Nanobody design against a bacterial MmcQ/YjbR protein

The target is a bacterial DNA-binding protein of the MmcQ/YjbR family, or possibly one domain of it. The site spans strands, loops and a little helix, mixing hydrophobic and charged side chains.

Target sequence: MNINDLKNYCLNKKGVYIDFPFDDRTITFKIGSKMFALSDIKTGEEKNLKVNLKCNPELAMDLRNIYEGVIPGWHMNKKHWNSVFLNSDIPINEIFKMIDHSYELVFKSLKKSEKAKIEV

Starting nanobody (VHH, 119 residues): QVQLQESGGGLVQAGGSLRLSCAASGSLFDVLNLGWYRQAPGKLRELVAAIQIGGKLYYADSVKGRFTISRDNAKNTVYLQMNSLKAEDTAVYYCNAVLFDGSDLEQYWGQGTQVTVSS

Backbone model:
Amino acid sequence: MNINDLKNYCLNKKGVYIDFPFDDRTITFKIGSKMFALSDIKTGEEKNLKVNLKCNPELAMDLRNIYEGVIPGWHMNKKHWNSVFLNSDIPINEIFKMIDHSYELVFKSLKKSEKAKIEV
Amino acid sequence: QVQLQESGGGLVQAGGSLRLSCAASGSLFDVLNLGWYRQAPGKLRELVAAIQIGGKLYYADSVKGRFTISRDNAKNTVYLQMNSLKAEDTAVYYCNAVLFDGSDLEQYWGQGTQVTVSS
């Protein structure tokens, strides 16, 4: 799974757009005013490509125990965020489920007006 | 909660200079990552310059050497000094603040200020 695969999957979700809020290599996937996915696109090996995803805290701990490719969120709140390596021991369909989960958590946290703009 | 108010936009001749200001309300200024975006008609909004909490700077290649971002913590204000302006710098410029509390990333926007560079 490469950066284009990540972009395509995230951008197909309703209301998703990308932004580079810090520099030209930190990509964020956002809905409304909030992000649900963040990745540092460095020049180098794709084996180190990871995405930070929001996660229910109990599920986050479970996923870290199941997969070597799931670690506490790098530079994030480690209770609510995982770092997920895209080219690791994680099946690609499980990565998509983790992305879906993050999107849903962040969507639920949006203001009513932001939700309305997306649900059209 | 953060409110942002831009000022300093206007009409300027190519080769000229403008200084944009963005005043931030509230007590959170010291923990904000601050930036300037621009959007020209028919184009996507782009990050032009940013200054992170730790002082790390970013400039888009199109503005390096011409633009300088700075912050004044005493005034809760971020600046964009724009020198050697070109017609392609014509855009609405938006002040942007990013608050990251370790759990949520929140982004705040000003209303925008028009910069028009005449040839």

Numbering is sequential along each chain, with no antibody scheme. Swaps are always in the binder, and target residues are marked as such. All structures and binding outcomes here are computed predictions, with nothing measured. The starting design, which is the first lead, has no reliable pose on the target.

Candidate 1 carries D104Q in CDR3. Against the target, it is predicted to perform better than the start. A pose emerges in which Q104 rests against target K34 and hydrogen-bonds to the backbone of target M35. An amide can donate a hydrogen bond where aspartate cannot, which may help in this setting. The candidate becomes the current lead.

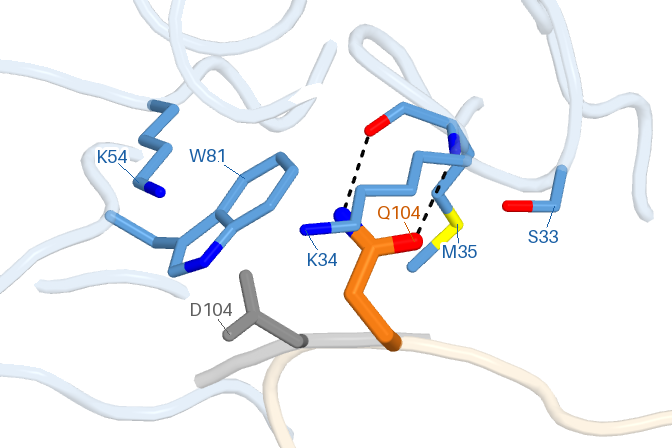
D104Q near target K34, M35 and K54, with the old side chain gray, the new one orange and target residues blue. The close-ups each come from a single predicted structure, whose polar contacts are dashed; some don't hold up in repeat predictions, and the text doesn't count them.

Candidate 2 pairs Y58T in CDR2 with L105P in CDR3. The predicted consequence for complex formation is a large loss. In the lead, Y58 lies against target D23 and D24, and L105 against target P21, F22 and M35, whereas the variant has no dependable pose. Threonine offers less surface than a ring and proline constrains the backbone, so either could be responsible. Neither is kept.

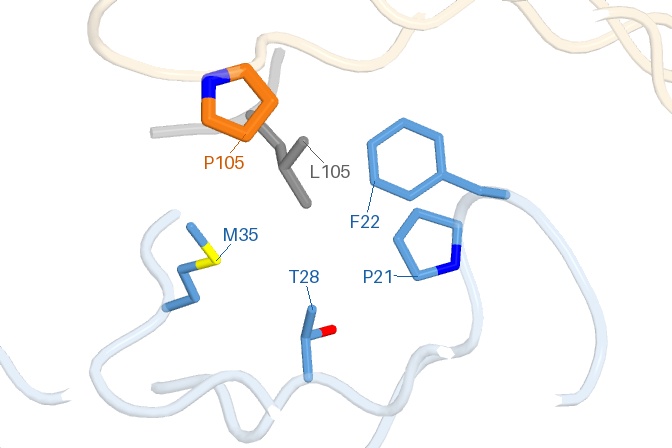
L105P laid onto the earlier pose, beside target P21, F22 and M35.

Candidate 3 has Y58K and, in CDR3, F100V. Predicted binding deteriorates sharply versus the current lead. The swaps remove the rings that meet target D23 and D24 (Y58) and target M76 (F100), and the binder can no longer be placed with confidence. Lost aromatic packing is a plausible cause. The lead stands.

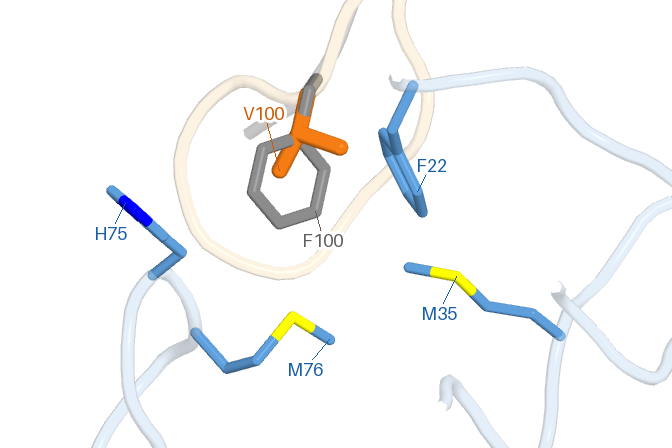
F100V with target F22, M35, H75 and M76.

Candidate 4 combines D30N and N33A in CDR1, I53D in CDR2 and L105Y. Predicted binding after these swaps is much stronger. The pose shifts. Where L105 met target P21, F22 and M35, Y105 sits against target M35, L38 and W81, a hydrophobic patch suited to a large side chain, and its backbone hydrogen-bonds to that of target M35. Position 33 touches target F22 both before and after, while positions 30 and 53 make no lasting contact in either design.

Elsewhere, binder L32 gains target F22, Y37 trades a bond to the target F20 backbone for bonding and packing with target D19, and G102 loses its backbone bond to target N77. Position 105 shows the most visible change among the swaps, but this candidate cannot assign credit. All four pass into the new lead.

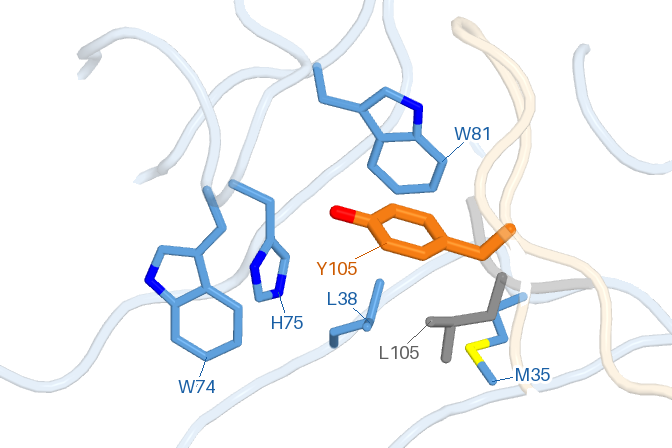
L105Y, with the old binder laid onto the new pose, near target M35, L38 and W81.

Candidate 5 joins Y58R to the CDR3 swaps V98M, Q104W and Q107W. It is predicted to perform far worse than the current lead and is dropped. In the lead, V98 nestles against target P21, F22 and M35, Q104 hydrogen-bonds to target M35 and K54, and Q107 to target D19, K30 and S33. No credible pose remains. Bulky tryptophans probably cannot reproduce the glutamine bonds, though crowding at 98 or losing the Y58 ring could also matter.

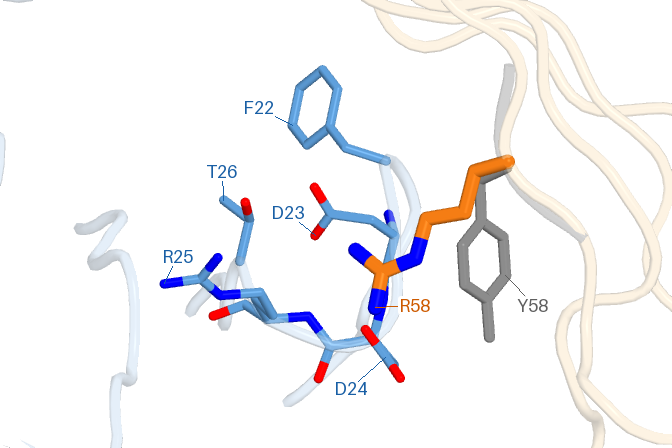
Y58R laid onto the earlier pose, beside target D23, D24 and R25.

Candidate 6 carries L32F in CDR1 and Y58D. The computed effect on complex formation is a heavy loss. L32 had touched target F22, and Y58 target D23 and D24, but now the pose is uncertain. Aspartate may be repelled by that acidic pair, and phenylalanine may be too large at 32. Both are discarded.

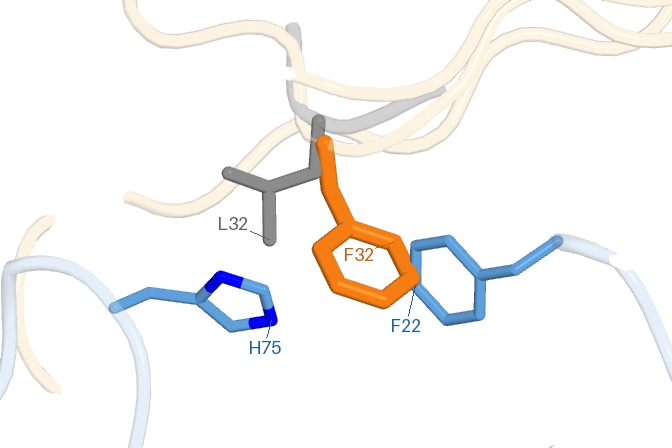
L32F laid onto the earlier pose, near target F22 and H75.

Candidate 7 is N96Q alone, at the base of CDR3. Modelled binding falls far below that of the current lead. N96 only grazes target P21, whereas the longer Q96 hydrogen-bonds to its backbone. The contacts do not explain the loss, and they show that an added bond need not mean a better design. N96 stays.

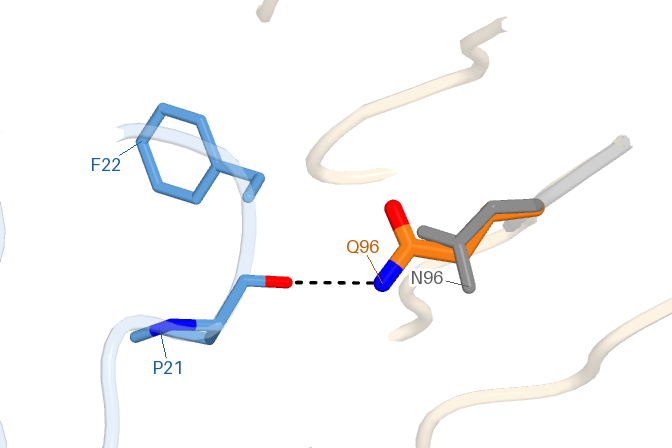
N96Q, with the old binder laid onto the new pose, beside target P21 and F22.

Candidate 8 changes CDR3 neighbours with E106Q and Q107R. Binding after these swaps is expected to be much weaker. In the lead, E106 hydrogen-bonds to target S33 and lies along target S33 and K34, while Q107 links target D19 and K30. The variant finds no settled pose, perhaps because it makes the loop more positive next to target lysines. It is set aside.

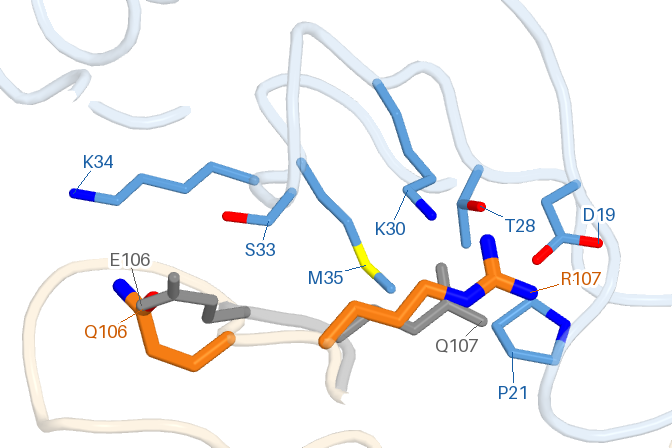
E106Q and Q107R laid onto the earlier pose, near target D19, K30, S33 and K34.

Candidate 9 pairs S103D, also in CDR3, with Q107R. Against the target, it is predicted to do far worse than the current lead. S103 had touched target H80 and bonded through its backbone to target K54 and W81. In a shifted pose, D103 forms a salt bridge with target K54 and still bonds to target W81. R107 forms a salt bridge with target D19 and bonds to the backbone of target F20 and P21, but leaves target K30 and S33. Binder G102 and Y105 gain contacts, while Y37 loses target D19 and P21. The new charge pairs apparently do not repay what is displaced, and the lead is unchanged.

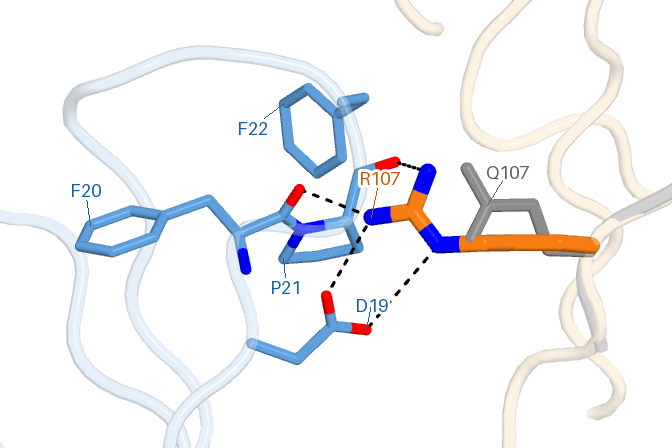
Q107R, with the old binder laid onto the new pose, near target D19, F20 and P21.

Candidate 10 isolates Q107R. The predicted result for the complex is a large loss. The lead's bonds from Q107 to target D19, K30 and S33 give way to an uncertain pose. Glutamine both donates and accepts hydrogen bonds, which likely suits a spot between an acid and a lysine better than positively charged arginine. This swap could by itself account for candidates 8 and 9. Q107 is retained.

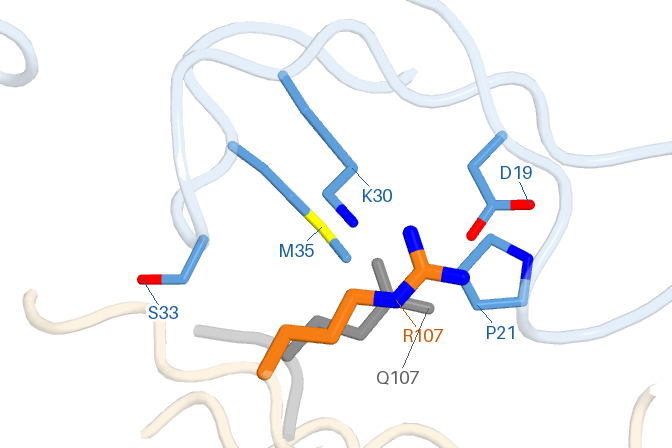
Q107R laid onto the earlier pose, beside target D19, K30 and S33.

Candidate 11 has G102A and Y105R, both in CDR3. Computed binding deteriorates steeply versus the current lead. There, G102 just brushes target H80 and Y105 covers target M35, L38 and W81. The variant cannot be placed reliably. A charge on that hydrophobic patch may be costly, or the loop may need the flexibility of glycine. Neither swap goes forward.

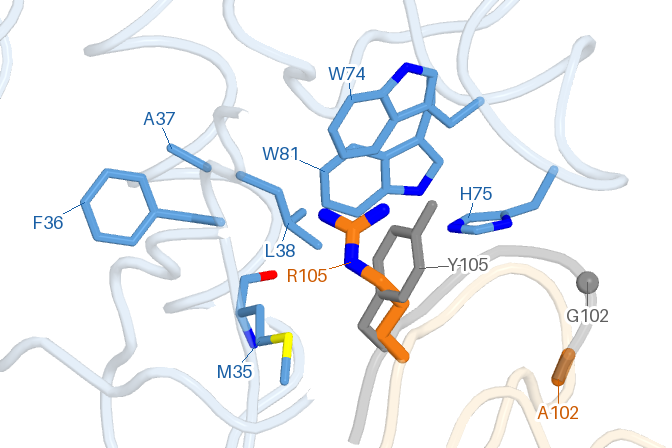
G102A and Y105R laid onto the earlier pose, near target M35, L38, W74 and W81.

Candidate 12 restores two starting residues with Q104D and Y105L. Predicted binding after these swaps is stronger. Q104 had touched target K34 and V106 and bonded to target M35 and K54. D104 instead forms salt bridges with target K34 and K54 and a hydrogen bond to target S109. L105 keeps the same packing partners and backbone bond as tyrosine, and Q107 gains contact with target M35. An acid between lysines plausibly suits this pose, although the two swaps are not separated. Since glutamine was favored in candidate 1, the preference at 104 seems to depend on the rest of the binder. This becomes the current lead.

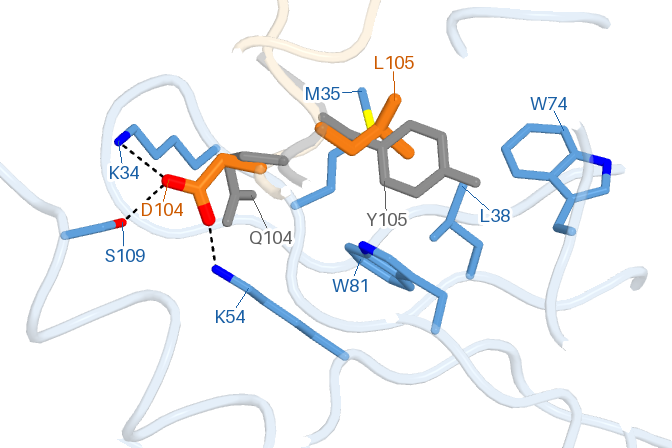
Q104D and Y105L among target K34, M35, L38, K54, W81 and S109.

Candidate 13 carries Y58L and L105E. It is predicted to perform far worse than the current lead. No trustworthy pose survives. Glutamate would put a charge where L105 meets target M35, L38 and W81, and leucine removes the ring beside target D23 and D24. Either may contribute, and both are dropped.

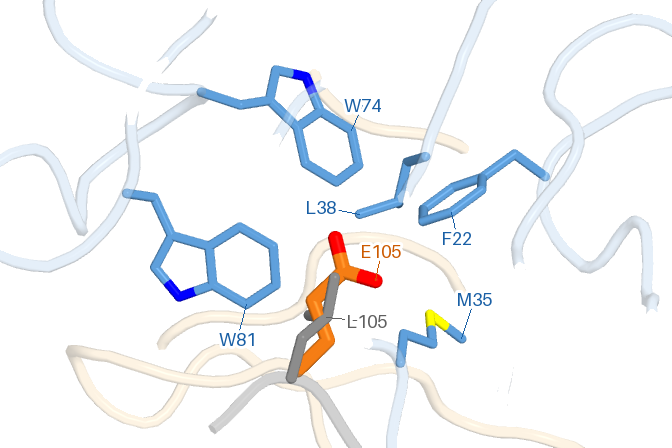
L105E laid onto the earlier pose, near target M35, L38 and W81.

Candidate 14 is L105M alone. It makes essentially no predicted difference to complex formation. Methionine preserves the backbone bond to target M35 and the packing against target M35, L38 and W81, and also reaches target W74. The patch appears to accept different hydrophobic shapes, with no evident reward for the extra reach. The lead keeps L105.

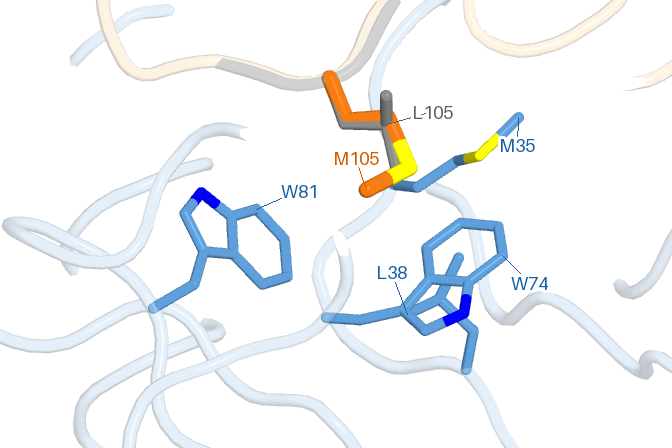
L105M with target M35, L38, W74 and W81.

Candidate 15 combines L32F, F100N, D104Q and Q107W. Modelled binding drops far below that of the current lead. The swaps disturb L32 at target F22 and W74, F100 at target N77 and W81, the D104 salt bridges and the Q107 hydrogen bonds. With no convincing pose and so much changed, the cause cannot be narrowed down. None is kept.

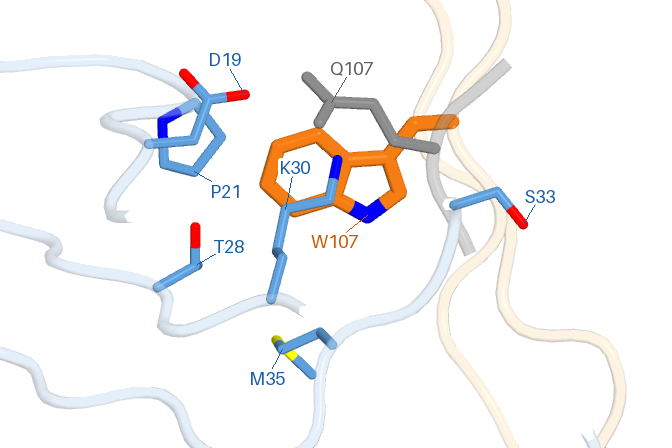
Q107W with target D19, K30, S33 and M35.

Candidate 16 pairs D53Y with D104E. Binding after these swaps is predicted to be weaker. Y53 rests against target H75, which D53 hardly reaches. E104 keeps the salt bridge to target K54 and the bond to target S109, but now only packs against target K34. The longer acid may fit less well between the lysines, though D53Y could share the blame. The lead stands.

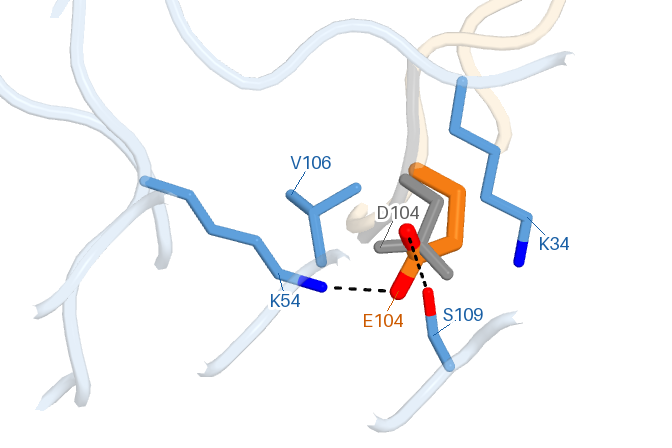
D104E with target K34, K54, V106 and S109.

The best design overall is candidate 12, with a confidently modelled interface and far better predicted binding than the start. It differs from the start only by D30N, N33A and I53D, so these earn the gain as a group. Only A33 makes steady contact, which suggests that they act largely indirectly, perhaps by letting the loops settle differently.

Final sequence: QVQLQESGGGLVQAGGSLRLSCAASGSLFNVLALGWYRQAPGKLRELVAAIQDGGKLYYADSVKGRFTISRDNAKNTVYLQMNSLKAEDTAVYYCNAVLFDGSDLEQYWGQGTQVTVSS

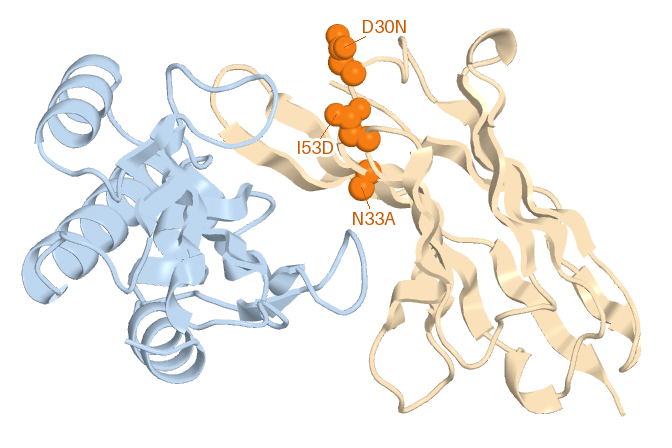
The whole final complex, with the target pale blue, the binder pale orange and the side chains changed by D30N, N33A and I53D as orange spheres.

The predictions favor a binder whose CDR3 runs along target S33 to M35, held by backbone bonds from positions 105 and 107. Position 105 suits an uncharged, hydrophobic side chain against target M35, L38 and W81, with leucine and methionine about equal. Glutamine is favored at 107, between target D19 and K30. In the final pose, a short acid at 104 pairs with target K34 and K54, supported by hydrogen bonds from binder S103 and E106, while the F100 ring meets target N77 and W81.

Around the target loop from P21 to D24, the favored design places nonpolar L32, A33, L47 and V98, hydrogen-bonding Y37 and Q52, and the ring of Y58, with N30 and D53 kept alongside A33. The predictions argue directly against Q107R and N96Q. They also disfavor replacing Y58 or F100, enlarging L32, putting tryptophan at 107, or putting proline or a charge at 105, although those changes only ever appear together with other swaps.